# Nanobody design against a Spiroplasma BlaI/MecI/CopY family transcriptional regulator

Target sequence: MEQIKILEIINRWGYLNTEQIALLLNKNNATVDTLIRILNNKKLIRVDQLTKKNIYTLSSLGNRKLGKKSKNIRINYNRLGAKLR

Starting nanobody, numbered sequentially along the chain: QVQLQESGGGLVQPGGSLRLSCAASGSIRSIALMGWYRQAPGKQREQVATITDSGTINYADSVKGRFTISRDNAKNTVYLQMNSLKPEDTAVYYCNALYRDSWGNPQVSWGQGTQVTVSS

Co-folded model of the target and the binder:
């Protein structure tokens, strides 16, 4: 159920980083990072590394796991501390 | 962007009470969650209490029955009523907020902290 809860909040917010997920689920960052690694190995999330902190979105497979259609996710990298020149 | 300002800390005797406040200001579209955390010297920061915009509340076991979190949405302010204080409650108390900024991005802000000292 923890894995499904993470997919659900990412779907609700569009994208989230580890700290944000941890706050929403009342977990510590290390526990969330472990769960994120599992979800990434299952190809249920995408990892976006263009920011100082990785952000996570649902893959097509992750949305299907929830019984949901994929969404267009707009990310404003300038407001997320992007690694831009 | 969003600033959080804690207040209400201080020195109090065991069994006493304090009320902490944390006001959020800045460009805020919505605040989904606010919370209180604490860190004693030599220890990891730990959750004390959280409250969501829907009113869901969580407390650490060590403070249940003694601490009460509440929220004034009109003022974007969270409160922590701390009763029956013990020396073990001595720590710097931080508030935080998970919010959407004016661009819709999820963001977390932390306050600077306020010292609570419970001592004879």
């Amino acid at each position: 159920m923890e894995q499904i809860k993470i997919l659900e909040i990412i779907n609700r917010w569009g994208y989230l980083n580890t700290e944000q997920i941890a706050l929403l689920l009342n977990k510590n960052n290390a526990t969330v990072d472990t769960l994120i690694r599992i979800l990434n190995n299952k190809k249920l999330i995408r990892v976006d590394q263009l920011t100082k902190k990785n952000i996570y979105t649902l893959s097509s497979l992750g949305n299907r796991k929830l019984g949901k259609k994929s969404k267009n996710i707009r990310i404003n990298y300038n407001r997320l501390g992007a690694k831009l020149r | 962007q969003v600033q959080l300002q804690e207040s209400g800390g201080g020195l109090v005797q065991p069994g006493g009470s304090l009320r902490l406040s944390c006001a959020a200001s800045g460009s805020i579209r919505s605040i989904a969650l606010m919370g209180w955390y604490r860190q004693a010297p030599g220890k990891q920061r730990e959750q004390v209490a959280t409250i969501t915009d829907s009113g869901t509340i969580n407390y650490a076991d060590s403070v249940k029955g003694r601490f009460t979190i509440s929220r004034d949405n009109a003022k974007n302010t969270v409160y922590l009523q701390m009763n029956s204080l013990k020396p073990e409650d001595t720590a710097v108390y931080y508030c935080n907020a998970l919010y959407r900024d004016s661009w819709g991005n999820p963001q977390v802000s932390w306050g600077q902290g306020t010292q609570v000292t419970v001592s004879s």

All structures and outcomes described here were predicted by computation, and none was measured.

## Candidate 1: L33I + S54G + W103R

The predicted verdict on L33I + S54G + W103R was improved binding. In CDR1, L33 had only grazed target L23, whereas I33 packed against both L23 and L24. Position 54 in CDR2 made no steady contact either way, and in CDR3, R103 traded tryptophan's packing on target R79 for a faint contact with N76. Elsewhere, binder N58 gained packing and a hydrogen bond with target N26, and binder L98 reached target L23.

Better coverage of the target's leucines may have helped, although the substitutions arrived together. All three were carried into the new baseline.

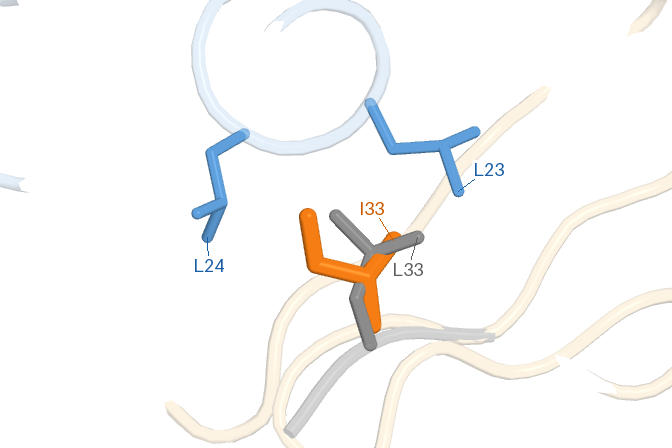
L33I is shown beside target L23 and L24, with the old side chain in gray, the new one in orange and target residues in blue. Dashes in these pictures mark polar contacts in a single prediction; some don't hold up in repeat predictions, and the text doesn't count them.

## Candidate 2: I33L

With I33L in place, the binder was predicted to underperform the baseline. The restored leucine barely reached target L23 and no longer packed on L24. Binder N58 lost its hydrogen bond to target N26, binder L98 lost target L23, and binder R103 lay near the like-charged target R79. Since leucine and isoleucine are isomers, shape probably made the difference. I33 was kept.

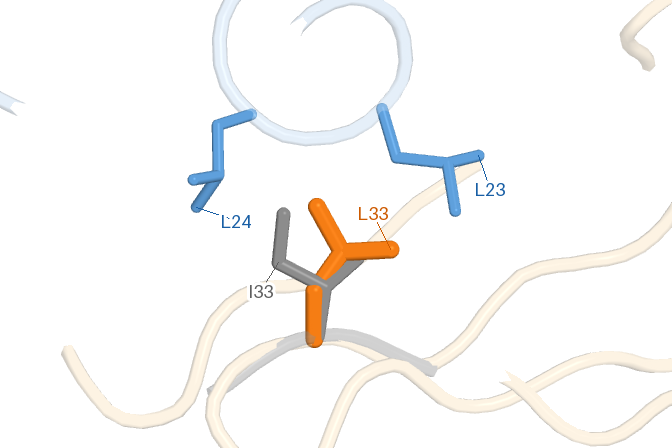
I33L is shown with target L23 and L24.

## Candidate 3: L98I + R100F + N105L

In this binder, L98I + R100F + N105L sharply reduced predicted binding. In the baseline's CDR3, L98 had packed against target W13, Q20, L23 and L24, R100 had engaged W13 and the backbone of R12, and N105 had packed on and hydrogen-bonded to Y15. The variant could not be placed reliably on the target. Lost hydrogen bonds or altered packing could have been responsible, and the set was discarded.

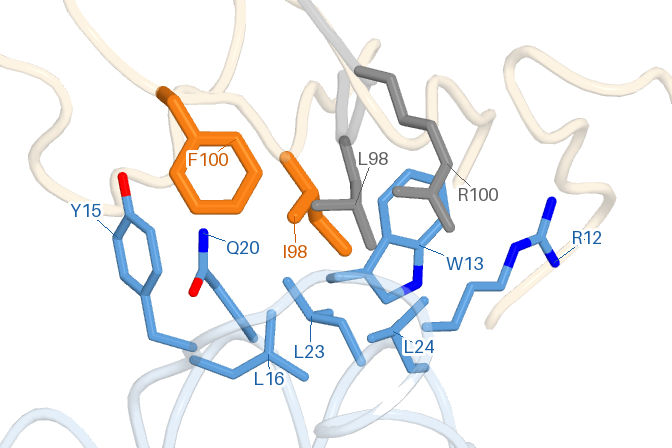
L98I and R100F are shown with target R12, W13, Y15, L16, Q20, L23 and L24.

## Candidate 4: D101N

The D101N variant was predicted to be an impaired binder. D101 in CDR3 had formed a salt bridge with target R79, which asparagine only brushed. Binder I33 also lost its packing on target L23. Asparagine resembles aspartate in size but is neutral, so the negative charge seemed to be what mattered. D101 stayed.

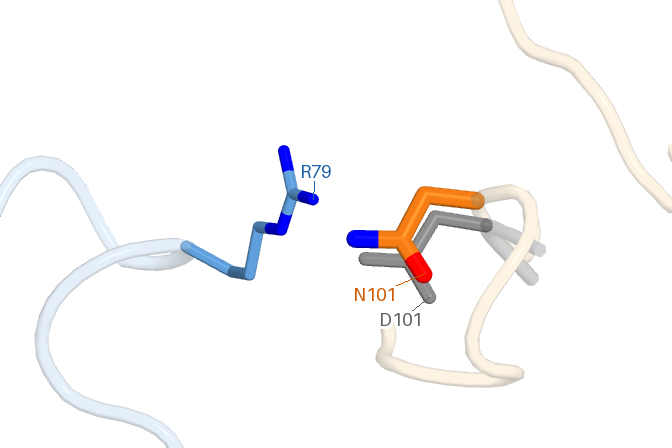
D101N is shown with target R79.

## Candidate 5: R100G

Carrying R100G, the binder fell short of the baseline in predicted binding. Arginine had hydrogen-bonded to the backbone of target R12 and packed on W13, a dual role suited to its long chain and polar tip. Glycine left only a trace of the W13 contact and may also have loosened CDR3. R100 was retained.

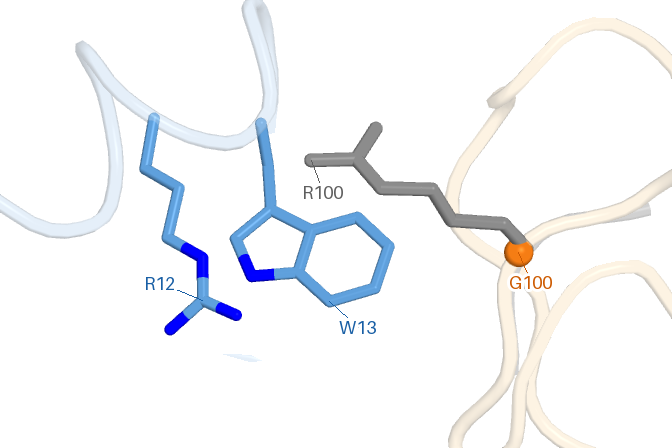
R100G is shown with target R12 and W13.

## Candidate 6: D101Y

D101Y greatly reduced predicted binding. It replaced the acidic partner of target R79 with a bulky, neutral ring, and no dependable pose emerged. The penalty exceeded that of D101N, suggesting that bulk added to the cost of losing the charge. The baseline stood.

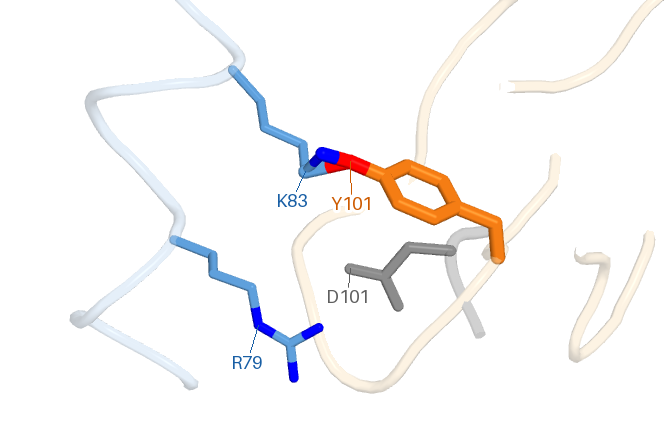
D101Y is shown with target R79 and K83.

## Candidate 7: N58L + N96R + R100P

For N58L + N96R + R100P, the predicted verdict was severely impaired binding, with no trustworthy pose. Leucine could not reproduce the hydrogen bond from N58 to target N26, nor proline that from R100 to the backbone of target R12. N96R put a long, charged side chain at a CDR3 position that had skimmed hydrophobic target L23. Any of these could have hurt, and none was adopted.

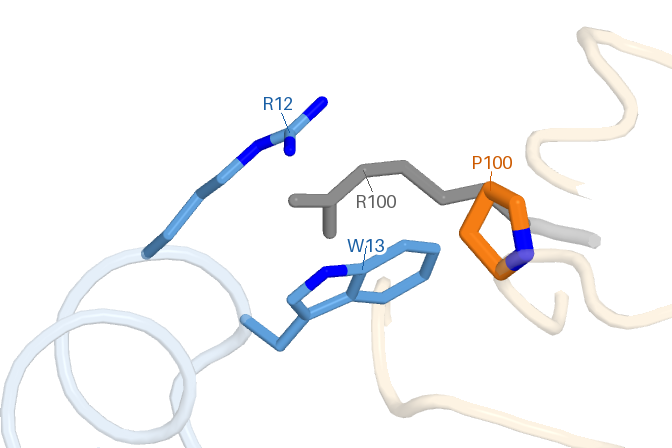
R100P is shown with target R12 and W13, with the variant laid onto the earlier design's pose.

## Candidate 8: A32L + P106F + V108R

With A32L + P106F + V108R, the binder was expected to fall far below the baseline. A32 in CDR1 had packed on target W13, and V108 in CDR3 on target L23. Binder P106 had nestled among target W13, Y15, L16 and Q20, with a backbone hydrogen bond to Q20. All three side chains grew, so crowding was plausible, but the pose was too uncertain to locate a clash. The set was dropped.

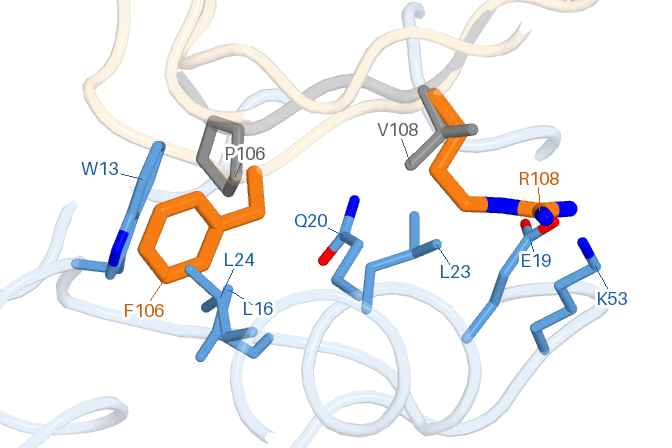
P106F and V108R, laid onto the earlier design's pose, are shown with target W13, L16, E19, Q20, L23, L24 and K53.

## Candidate 9: I33V

I33V boosted predicted binding. Valine touched target L23 and L24 more lightly than isoleucine had, and binder N105 stopped packing on target Y15, so the contacts did not explain the gain. Valine and isoleucine both branch at the beta carbon, unlike leucine, which suggested that compact branching counted for more than reach. V33 entered the baseline.

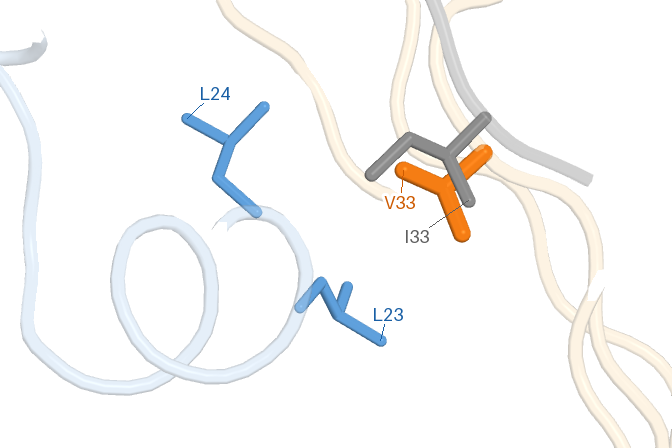
I33V is shown with target L23 and L24.

## Candidate 10: N58T

The N58T variant was judged a weaker binder in the prediction. Threonine at this CDR2 position still packed on target N26 but lost the hydrogen bond, perhaps because its hydroxyl lies too close to the backbone to span the gap. Binder V108 also lost its packing on target E19. N58 was kept.

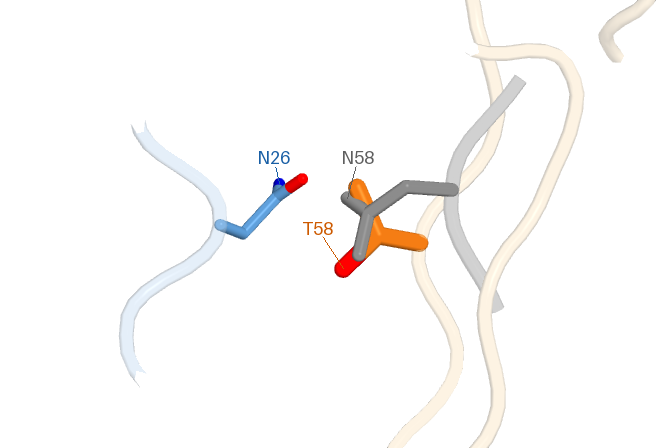
N58T is shown with target N26.

## Candidate 11: Y99F + R100K + P106L

With Y99F + R100K + P106L in CDR3, predicted binding fell far short of the baseline. F99 lost tyrosine's marginal contact with target W13. K100 still packed on W13 but no longer hydrogen-bonded to the backbone of R12, while L106 kept W13 and gave up Y15, L16 and Q20.

The losses spread to the contacts of binder L98, D101 and N105 with target L23, R79 and Y15, respectively. A new salt bridge from binder D53 to target R12 apparently could not compensate for this wider disturbance of the loop. The baseline was unchanged.

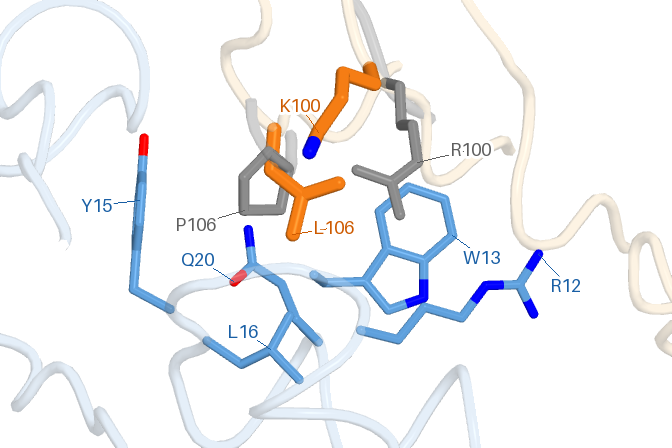
P106L and R100K are shown with target R12, W13, Y15, L16 and Q20.

## Candidate 12: N58H

N58H left predicted binding about the same. Like asparagine, histidine both packed on target N26 and hydrogen-bonded to it. Taken with N58T, this suggested that the position needed a polar group with sufficient reach, whether amide or ring. The baseline retained N58.

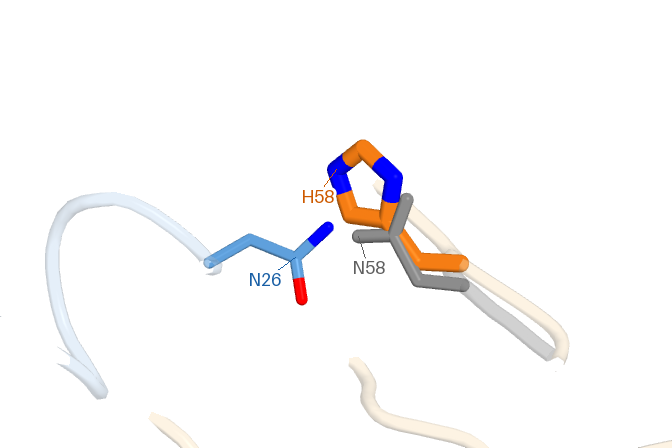
N58H is shown with target N26.

## Candidate 13: N105S

The predicted verdict on N105S was a roughly equivalent binder. Serine preserved the hydrogen bond to target Y15, while binder R103 came near the like-charged target R79. The larger amide therefore seemed unnecessary here, but serine offered no clear advantage and was not carried forward.

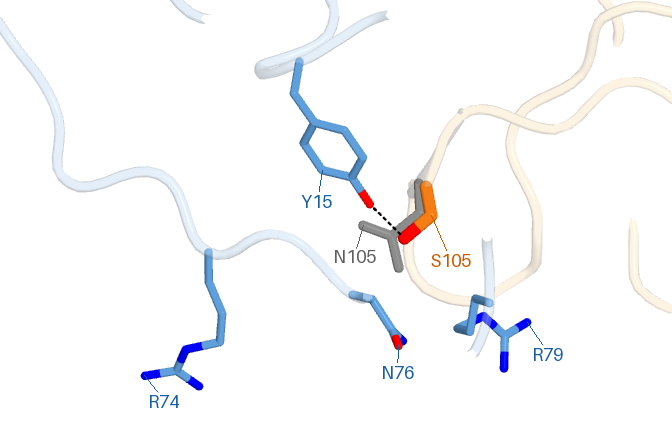
N105S is shown with target Y15, R74, N76 and R79.

## Candidate 14: V108I

With V108I in place, the binder roughly matched the baseline in predicted binding. Isoleucine kept valine's packing on target E19 and L23 and added Q20, but framework W110 of the binder lost its hydrogen bond to E19. Gain and loss may have cancelled, and V108 remained.

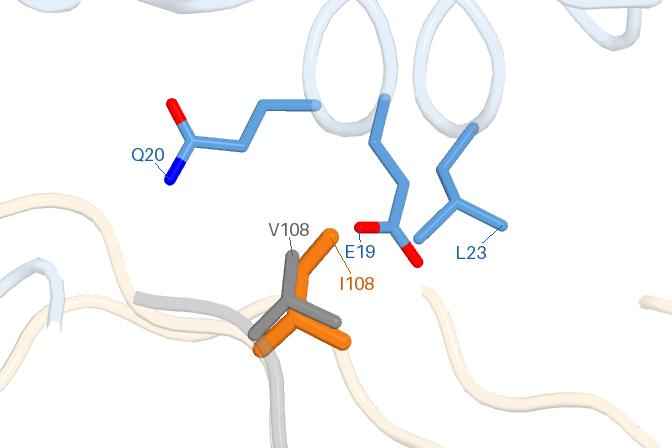
V108I is shown with target E19, Q20 and L23.

## Candidate 15: N105G

N105G strengthened predicted binding. Glycine gave up the hydrogen bond to target Y15 and made only glancing contact with it, so the contacts alone did not account for the result. Glycine can adopt backbone angles that other residues find costly, which may have eased the loop just before binder P106. G105 joined the baseline.

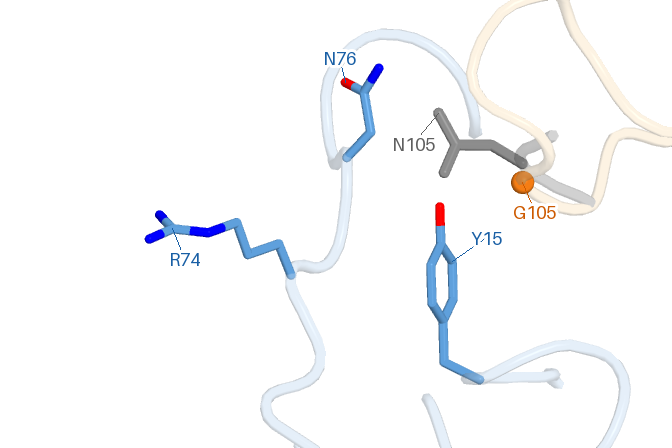
N105G is shown with target Y15, R74 and N76.

## Candidate 16: N96W + R103K + P106Y

The N96W + R103K + P106Y variant was predicted to be a much poorer binder, and its placement was unresolved. Large rings replaced N96, at the edge of target L23, and P106, which had fitted against target W13, Y15, L16 and Q20. R103K conserved the positive charge that had lain near target R79. The added bulk was a plausible cause, though not an isolated one, and the set was rejected.

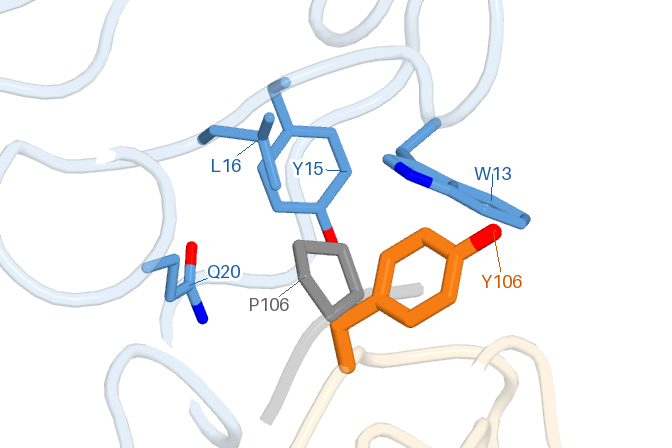
P106Y is shown with target W13, Y15, L16 and Q20.

## Candidate 17: R100K + D101G + R103K

With R100K + D101G + R103K, the binder was predicted to trail the baseline by a wide margin. K100 packed on target W13 but missed the backbone of R12, G101 lost the salt bridge to target R79, and K103 only skimmed target N76 and R79. Earlier single substitutions at positions 100 and 101 suggested that both losses contributed. None of the three was kept.

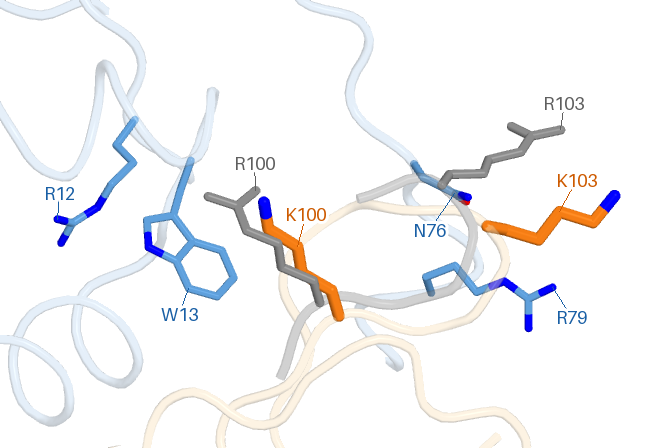
R100K and R103K are shown with target R12, W13, N76 and R79.

## Candidate 18: P106D

P106D drastically reduced predicted binding and left no credible pose. Proline had packed against target W13, Y15, L16 and Q20, a largely nonpolar site where a carboxylate would be costly to bury. Losing proline's backbone constraint may have hurt as well. This single substitution showed that a change at position 106 could be damaging by itself, and P106 was retained.

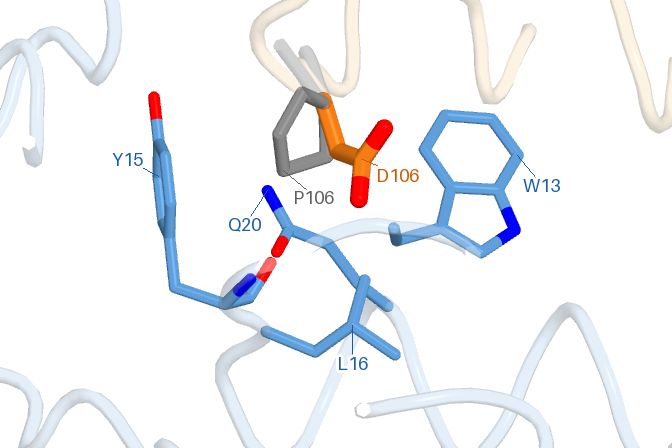
P106D is shown with target W13, Y15, L16 and Q20, with the variant laid onto the earlier design's pose.

## The final design and what the target favored

Candidate 15 was the best design overall, differing from the start by L33V + S54G + W103R + N105G. It was predicted to bind far better than the starting nanobody, with a confidently modelled interface.

Final sequence: QVQLQESGGGLVQPGGSLRLSCAASGSIRSIAVMGWYRQAPGKQREQVATITDGGTINYADSVKGRFTISRDNAKNTVYLQMNSLKPEDTAVYYCNALYRDSRGGPQVSWGQGTQVTVSS

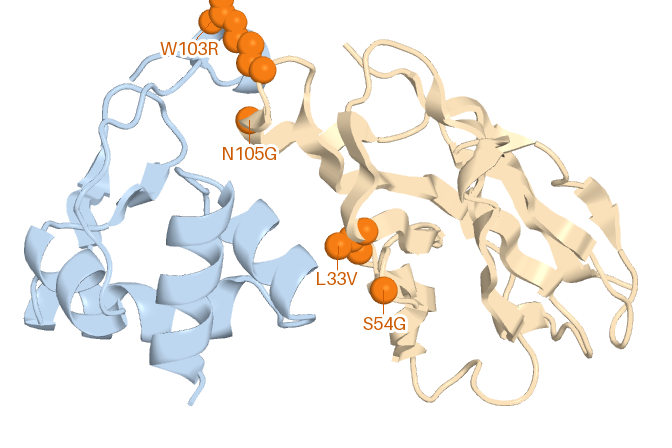
The whole final complex is shown with the target in pale blue, the binder in pale orange and the side chains that differ from the start as orange spheres.

The predictions favored compact nonpolar side chains over the target's hydrophobic surface. Binder P106 sat against target W13, Y15, L16 and Q20, binder A32 against W13, and binder V33, L98 and V108 together covered target L23 and L24. Position 33 did best with valine, followed by isoleucine and then leucine, while position 108 accepted valine or isoleucine.

Around this core, the predictions favored arginine at binder position 100 for target W13 and the R12 backbone, aspartate at 101 for target R79, and asparagine or histidine at 58 for target N26. Binder Q47, Q107 and W110 added hydrogen bonds to target N26, the R79 backbone and E19, respectively, but were never varied. Position 105 preferred glycine despite the lost hydrogen bond. The value of G54 and R103 individually remained unknown, and R103 still lay near a like charge.

The predictions argued against neutralizing binder D101, removing the R100 side chain, shortening the polar reach of N58 or replacing P106, particularly with a charged residue. Bulky or charged replacements at positions 32, 96 and 108 were also suspect, although they appeared only in combinations.